Interviewer: The target is a thiamine biosynthesis protein from Thalassionema: MNKTFSLNGKKFLIKKNVTLKEIINYFDYQKTLSIVEYNNLISNSDKWQNIEINLNDKIEIISIVGGG

The starting nanobody, numbered sequentially, is: QVQLQESGGGLVQAGGSLRLSCAASGTIYSDDLMGWYRQAPGKERELVASISSGGSTDYADSVKGRFTISRDNAKNTVYLQMNSLKPEDTAVYYCAVLRPTSGELELILVYWGQGTQVTVSS

The predicted pose of the binder on its target:
């Protein structure tokens, strides 16, 4: 079953179960310089591997140090 | 950055026909699929039809033989010809661009249109 989720305003389809940790690693976000919000709540890195992405989940990655 | 504009929806009696159009602006890659999804109230959004840049098509079983997807690559426009419409085809129809990403997760970046209502009355 295809699931959709959003990441920083972009919509994605996935065909298999993925975790929040896998999403963060896939996009190569720098964890020490970013805040992760999962469904509008700040999510600490120790929880990411146990969070499976569900239908219509919203992920926001907020960089503490902008620009690049 | 892809923007999609649907047109052609409306009210039609069962057995009738409609043709949906969707114009894409922005960059469309050769590996992108274009297509149509639909969502009826209380149901999940489902694929109706998709078409590759090379013309390969895929259809939901429920619409095979009745709907035809086509694509004008010069205009980046996709069409859905819907014939022999049934009340169960009533839904909001969304144009989509499906962009595969690389990697083990097999994520597909999706650009959605705002949707066009199709209502089929008996």
């Amino acid at each position: 079953m295809n699931k959709t989720f959003s990441l920083n305003g972009k919509k994605f389809l996935i065909k298999k179960n993925v975790t929040l940790k896998e999403i963060i690693n896939y996009f190569d976000y720098q964890k020490t310089l970013s805040i992760v919000e999962y469904n509008n709540l700040i999510s600490n890195s120790d929880k990411w591997q146990n969070i499976e992405i569900n239908l219509n989940d919203k992920i926001e990655i907020i960089s503490i140090v902008g620009g690049g | 950055q892809v923007q999609l504009q649907e047109s052609g929806g409306g009210l039609v009696q069962a057995g009738g026909s409609l043709r949906l159009s969707c114009a894409a602006s922005g960059t469309i890659y050769s590996d992108d699929l274009m297509g149509w999804y639909r969502q009826a109230p209380g149901k999940e959004r489902e694929l109706v039809a998709s078409i590759s840049s090379g013309g390969s098509t895929d259809y939901a079983d429920s619409v095979k033989g009745r709907f035809t997807i086509s694509r004008d690559n010069a205009k980046n426009t996709v069409y859905l010809q819907m014939n022999s419409l049934k009340p169960e085809d009533t839904a909001v129809y969304y144009c989509a661009v499906l962009r595969p990403t690389s990697g083990e997760l097999e994520l597909i970046l999706v650009y959605w249109g705002q949707g066009t209502q199709v209502t089929v009355s008996s």

Designer: All structures here are modeled, so every effect on binding is a prediction rather than a measurement.

Interviewer: Is binding enhanced by S102→L + G103→A, in the binder's CDR3 loop?

Designer: No, it is predicted to diminish. S102 has a backbone hydrogen bond with target Y26, which G103 only grazes. The variant has no reliable placement, so its contacts are unknown.

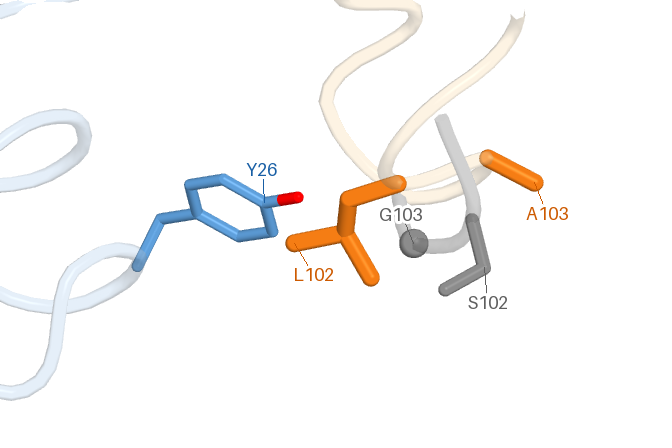
S102→L + G103→A near Y26, with old side chains gray, new ones orange and target residues blue. In every panel, a dashed line is a polar contact in that particular model; the description keeps to bonds found in a majority of the models.

Interviewer: Predict the consequence of L109→S, further along CDR3.

Designer: Probably much weaker engagement. L109 rests against target K10 and F12. The new position is uncertain, but small, polar serine presumably cannot replace that hydrophobic contact.

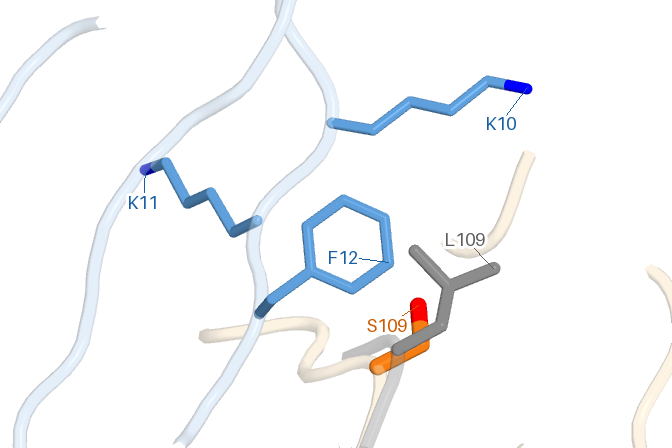
L109→S beside target K10, K11 and F12.

Interviewer: Which way does L105→E + V110→P shift affinity?

Designer: Likely steeply downward, with no dependable model of the complex. Binder L105 lies on the target helix at E22, I23 and Y26, while V110 touches L13 and pairs backbones with K11. Glutamate could repel E22, and proline lacks a backbone NH; either might hurt.

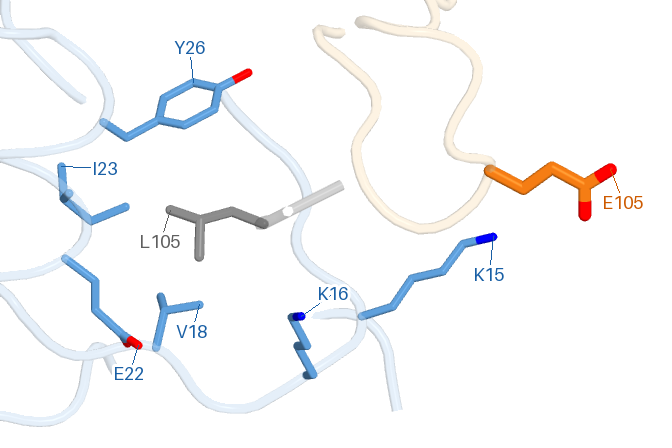
L105→E near target E22, I23 and Y26, overlaid on the earlier pose.

Interviewer: How does L109→D compare with the running best?

Designer: It is predicted to fall far short, and its placement is unresolved. A negative charge might seem to suit target K10, but probably makes a poor neighbor for the F12 ring.

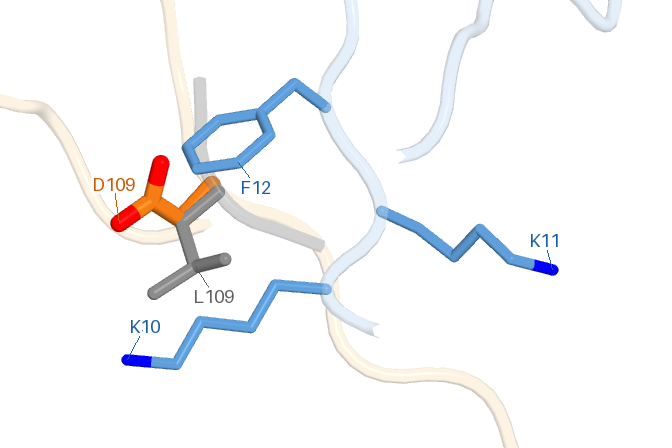
L109→D by target K10 and F12, overlaid on the earlier pose.

Interviewer: Would you expect G103→A + L109→F to loosen the hold?

Designer: Yes, I expect it loosens. Alanine restricts the loop near target Y26, and phenylalanine adds bulk where leucine meets K10 and F12. Without a trustworthy structure, I cannot apportion the loss.

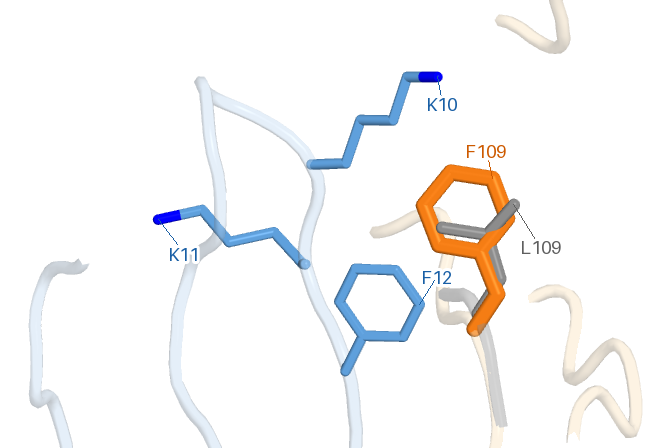
L109→F beside target K10, K11 and F12.

Interviewer: Might L107→M + L109→F bind more poorly?

Designer: Yes, much poorer binding is expected. Binder L107 nestles among target F5, F12, I14, I23, Y26 and F27. Flexible methionine may fill that hydrophobic pocket less well, but L109 changes too, and the variant's pose is uncertain.

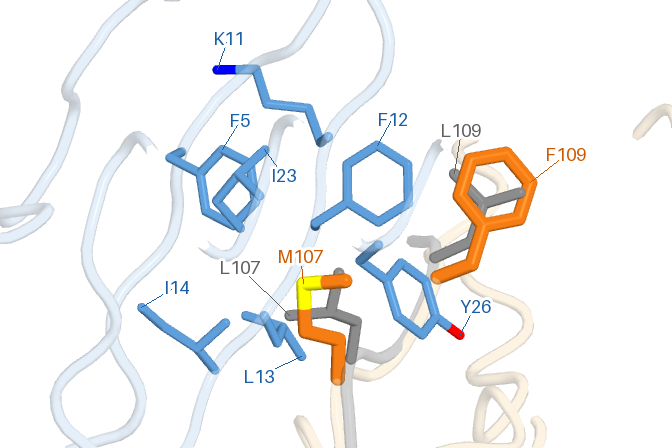
L107→M + L109→F among target F5, F12, I14, I23 and Y26.

Interviewer: Does L105→Q enhance binding?

Designer: No, the prediction is diminished binding, with no settled pose. Glutamine is uncharged, so repulsion is not needed to spoil this position. Losing leucine's nonpolar fit against the target helix may be enough.

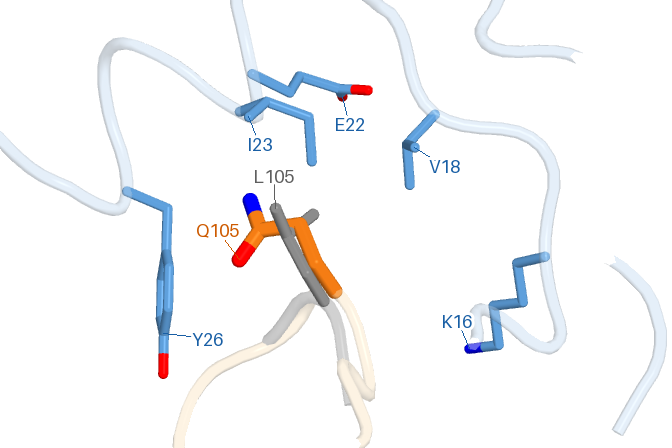
L105→Q by target E22, I23 and Y26.

Interviewer: What do you predict for L109→F alone?

Designer: Probably much weaker engagement, again without reliable geometry. Phenylalanine is hydrophobic too, so the spot by target K10 and F12 seems to care about shape. The contacts don't explain why the loss is smaller alongside G103→A.

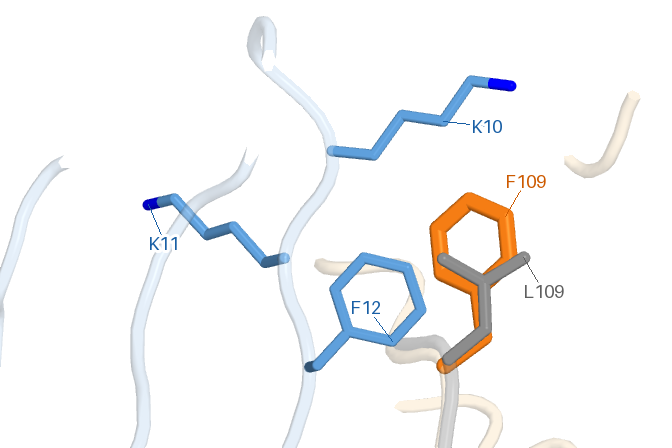
L109→F near target K10 and F12.

Interviewer: In which direction does I108→S + L109→Y move affinity?

Designer: Downward, most likely. Binder I108 pairs backbones with target L13, and serine favors an extended strand less than isoleucine. Tyrosine also puts another ring at 109. Both explanations are tentative, since the variant cannot be placed confidently.

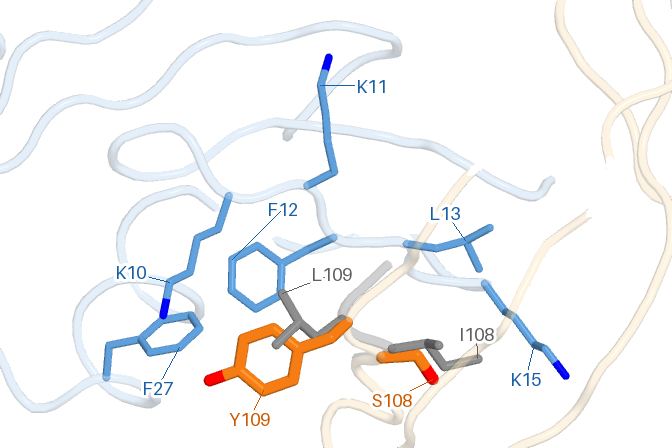
I108→S + L109→Y along target K10, F12, L13 and K15.

Interviewer: How does G103→A + L109→D measure against the running best?

Designer: It falls far short in the prediction, like aspartate alone. No convincing pose emerges, and alanine apparently cannot offset losing leucine's contact with target K10 and F12.

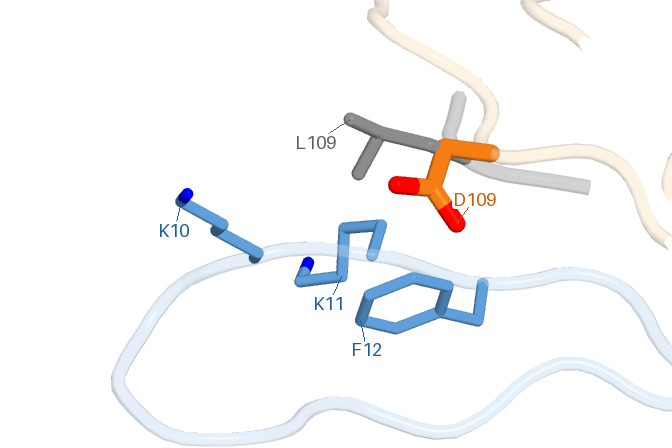
L109→D near target K10, K11 and F12, overlaid on the earlier pose.

Interviewer: Should L105→V + L109→Y loosen the hold?

Designer: Yes, it should loosen greatly. Shorter valine may not span target E22, I23 and Y26, while tyrosine may crowd F12. The arrangement is too uncertain to tell.

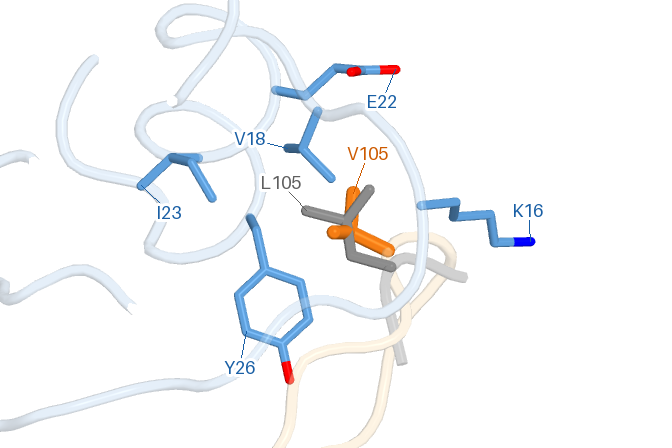
L105→V facing target E22, I23 and Y26.

Interviewer: Might G103→N + E106→Q, both in CDR3, bind more poorly?

Designer: No, it should bind better, and it becomes the running best. E106 only brushes target L13, whereas Q106 lies against K15 and pairs backbones with it, plausibly extending the strand pairing. N103 makes no lasting contact, though it could shape the loop, so neither change earns sole credit.

Contacts with target Y26 also shift. Binder T101 now leans on it and bonds through the backbone instead, S102 trades its hydrogen bond for packing, and L107 loses touch with it.

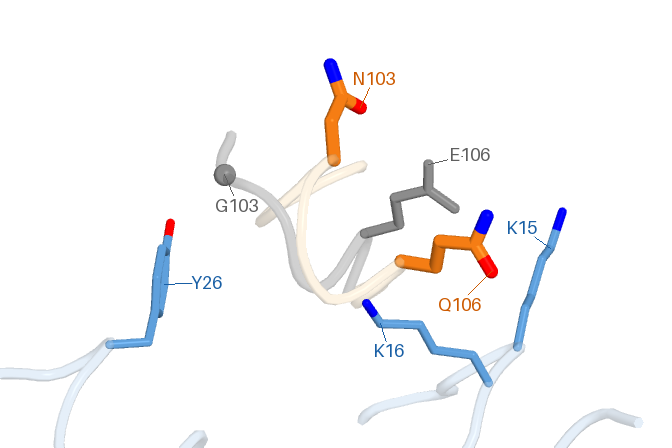
G103→N + E106→Q near target K15, K16 and Y26.

Interviewer: On that new background, is binding enhanced by L109→G?

Designer: No, it is predicted to diminish sharply, with no clear pose. Glycine offers target K10 and F12 no side chain, and may make the strand floppier.

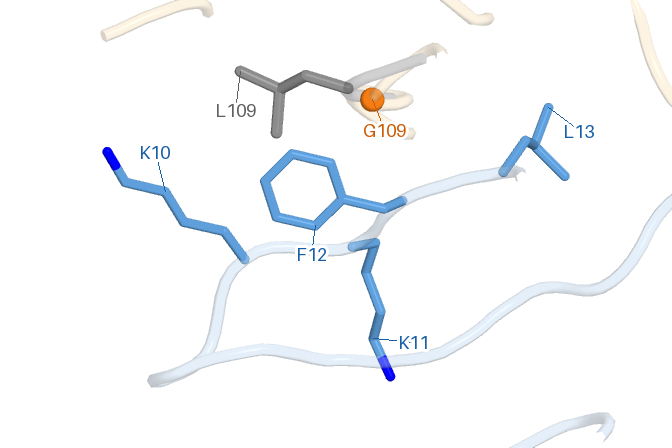
L109→G by target K10 and F12, overlaid on the earlier pose.

Interviewer: Predict the consequence of L109→N.

Designer: Probably far weaker engagement. Its placement is doubtful, but asparagine is roughly leucine's size and polar, suggesting that size alone does not satisfy target F12.

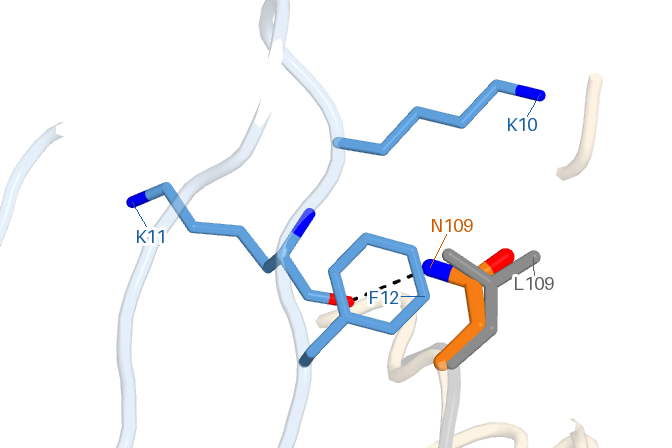
L109→N beside target K10, K11 and F12.

Interviewer: Where does S102→T + L105→V take affinity?

Designer: Likely far downward. In the running best, S102 touches target Y26, and L105 covers V18, E22 and Y26. Both replacements branch close to the backbone and might distort the loop, though no reliable structure shows this.

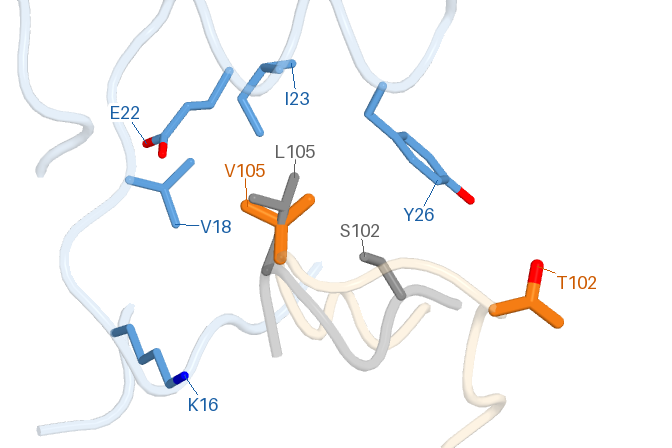
S102→T + L105→V near target V18, E22 and Y26.

Interviewer: How does L105→Y + L107→F compare with the running best?

Designer: Its predicted affinity falls far short. Y105 keeps target E22 and Y26 but loses V18. F107 keeps F5, I14 and F27 and gains V18, I23 and Y26, but loses F12. Binder Q106 also loses its backbone bond to K15, and T101 its packing against Y26. The two rings may wedge the loop out of position.

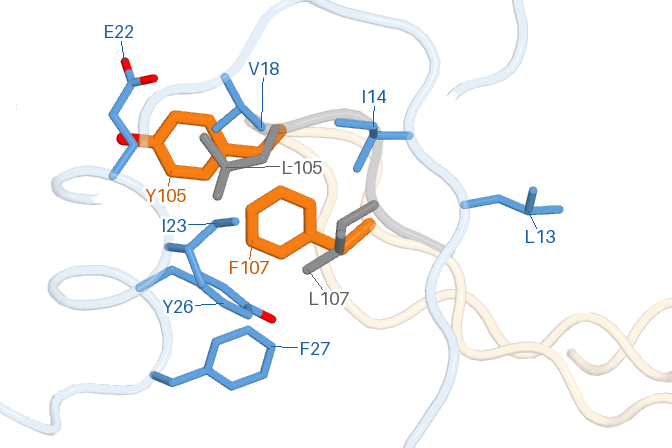
L105→Y + L107→F among target I14, V18, E22, I23, Y26 and F27.

Interviewer: Would you expect I108→Y to loosen the hold?

Designer: No, I expect it tightens greatly, and this becomes the running best. Y108 keeps isoleucine's backbone pairing with target L13 and adds contact with K15, whose long hydrocarbon stem can suit an aromatic ring. Binder framework residue Y37 also gains a hydrogen bond to N2 and contact with L13, while V110 settles against K11. The benefit may therefore reach beyond the ring.

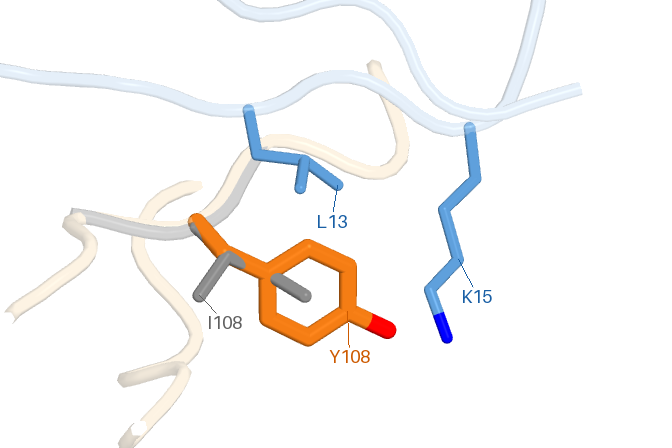
I108→Y beside target L13 and K15.

Interviewer: Might L98→F + T101→K, in CDR3, bind more poorly?

Designer: No, it should bind better, and both changes stay. L98 only skims target L13 and K15, whereas the larger F98 sits against L13. K101 preserves threonine's backbone bond and packing with Y26. In the binder framework, Y37 leaves N2 and L13 to touch and hydrogen-bond with T4, L47 reaches N2, and E44 loses L55. Covering L13 plausibly helps, but neither change appears alone.

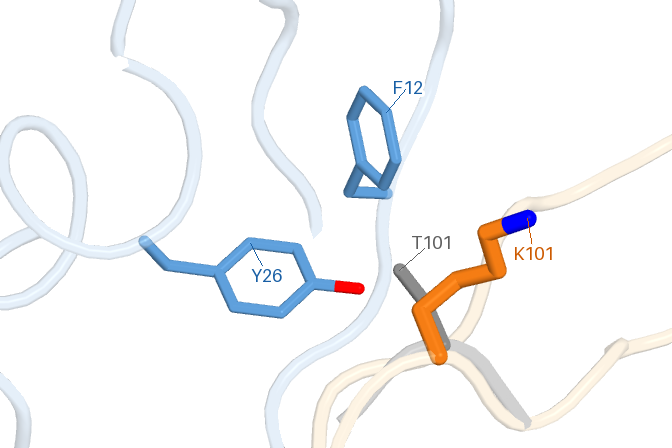
T101→K near target F12 and Y26.

Interviewer: Which design is best overall?

Designer: The one carrying L98→F + T101→K + G103→N + E106→Q + I108→Y. It has a confidently modeled interface and is predicted to bind far better than the start: QVQLQESGGGLVQAGGSLRLSCAASGTIYSDDLMGWYRQAPGKERELVASISSGGSTDYADSVKGRFTISRDNAKNTVYLQMNSLKPEDTAVYYCAVFRPKSNELQLYLVYWGQGTQVTVSS

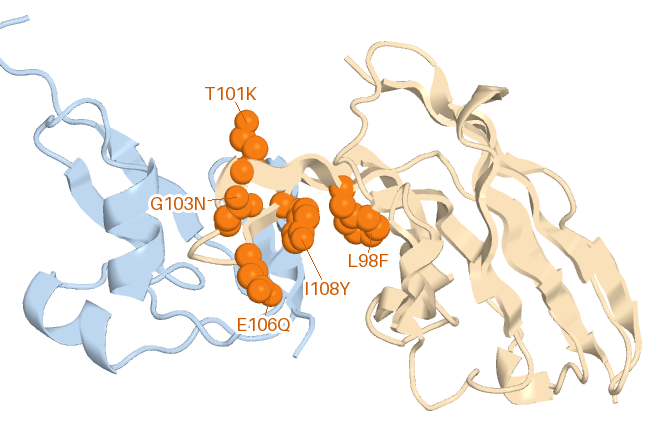
The final complex, with the target pale blue, the binder pale orange and changed side chains as orange spheres.

Interviewer: What does this target want from a binder?

Designer: The predictions favor a CDR3 strand whose residues 106, 108 and 110 pair backbones with target K15, L13 and K11. They favor leucines at 105 against the helix, 107 in the hydrophobic pocket, and 109 by K10 and F12. The evidence is strongest at 109, and weaker at 107, which never changes alone.

Aromatic bulk suits the area around target L13 and K15: tyrosine at 108 and, less certainly, phenylalanine at 98. Binder 101 and 102 support this from target Y26, and CDR2's D58 forms a salt bridge with K15.

The predictions discourage polar residues at 105 and anything smaller, polar or aromatic at 109. Paired rings at 105 and 107 also fare badly, and proline within the pairing strand looks risky.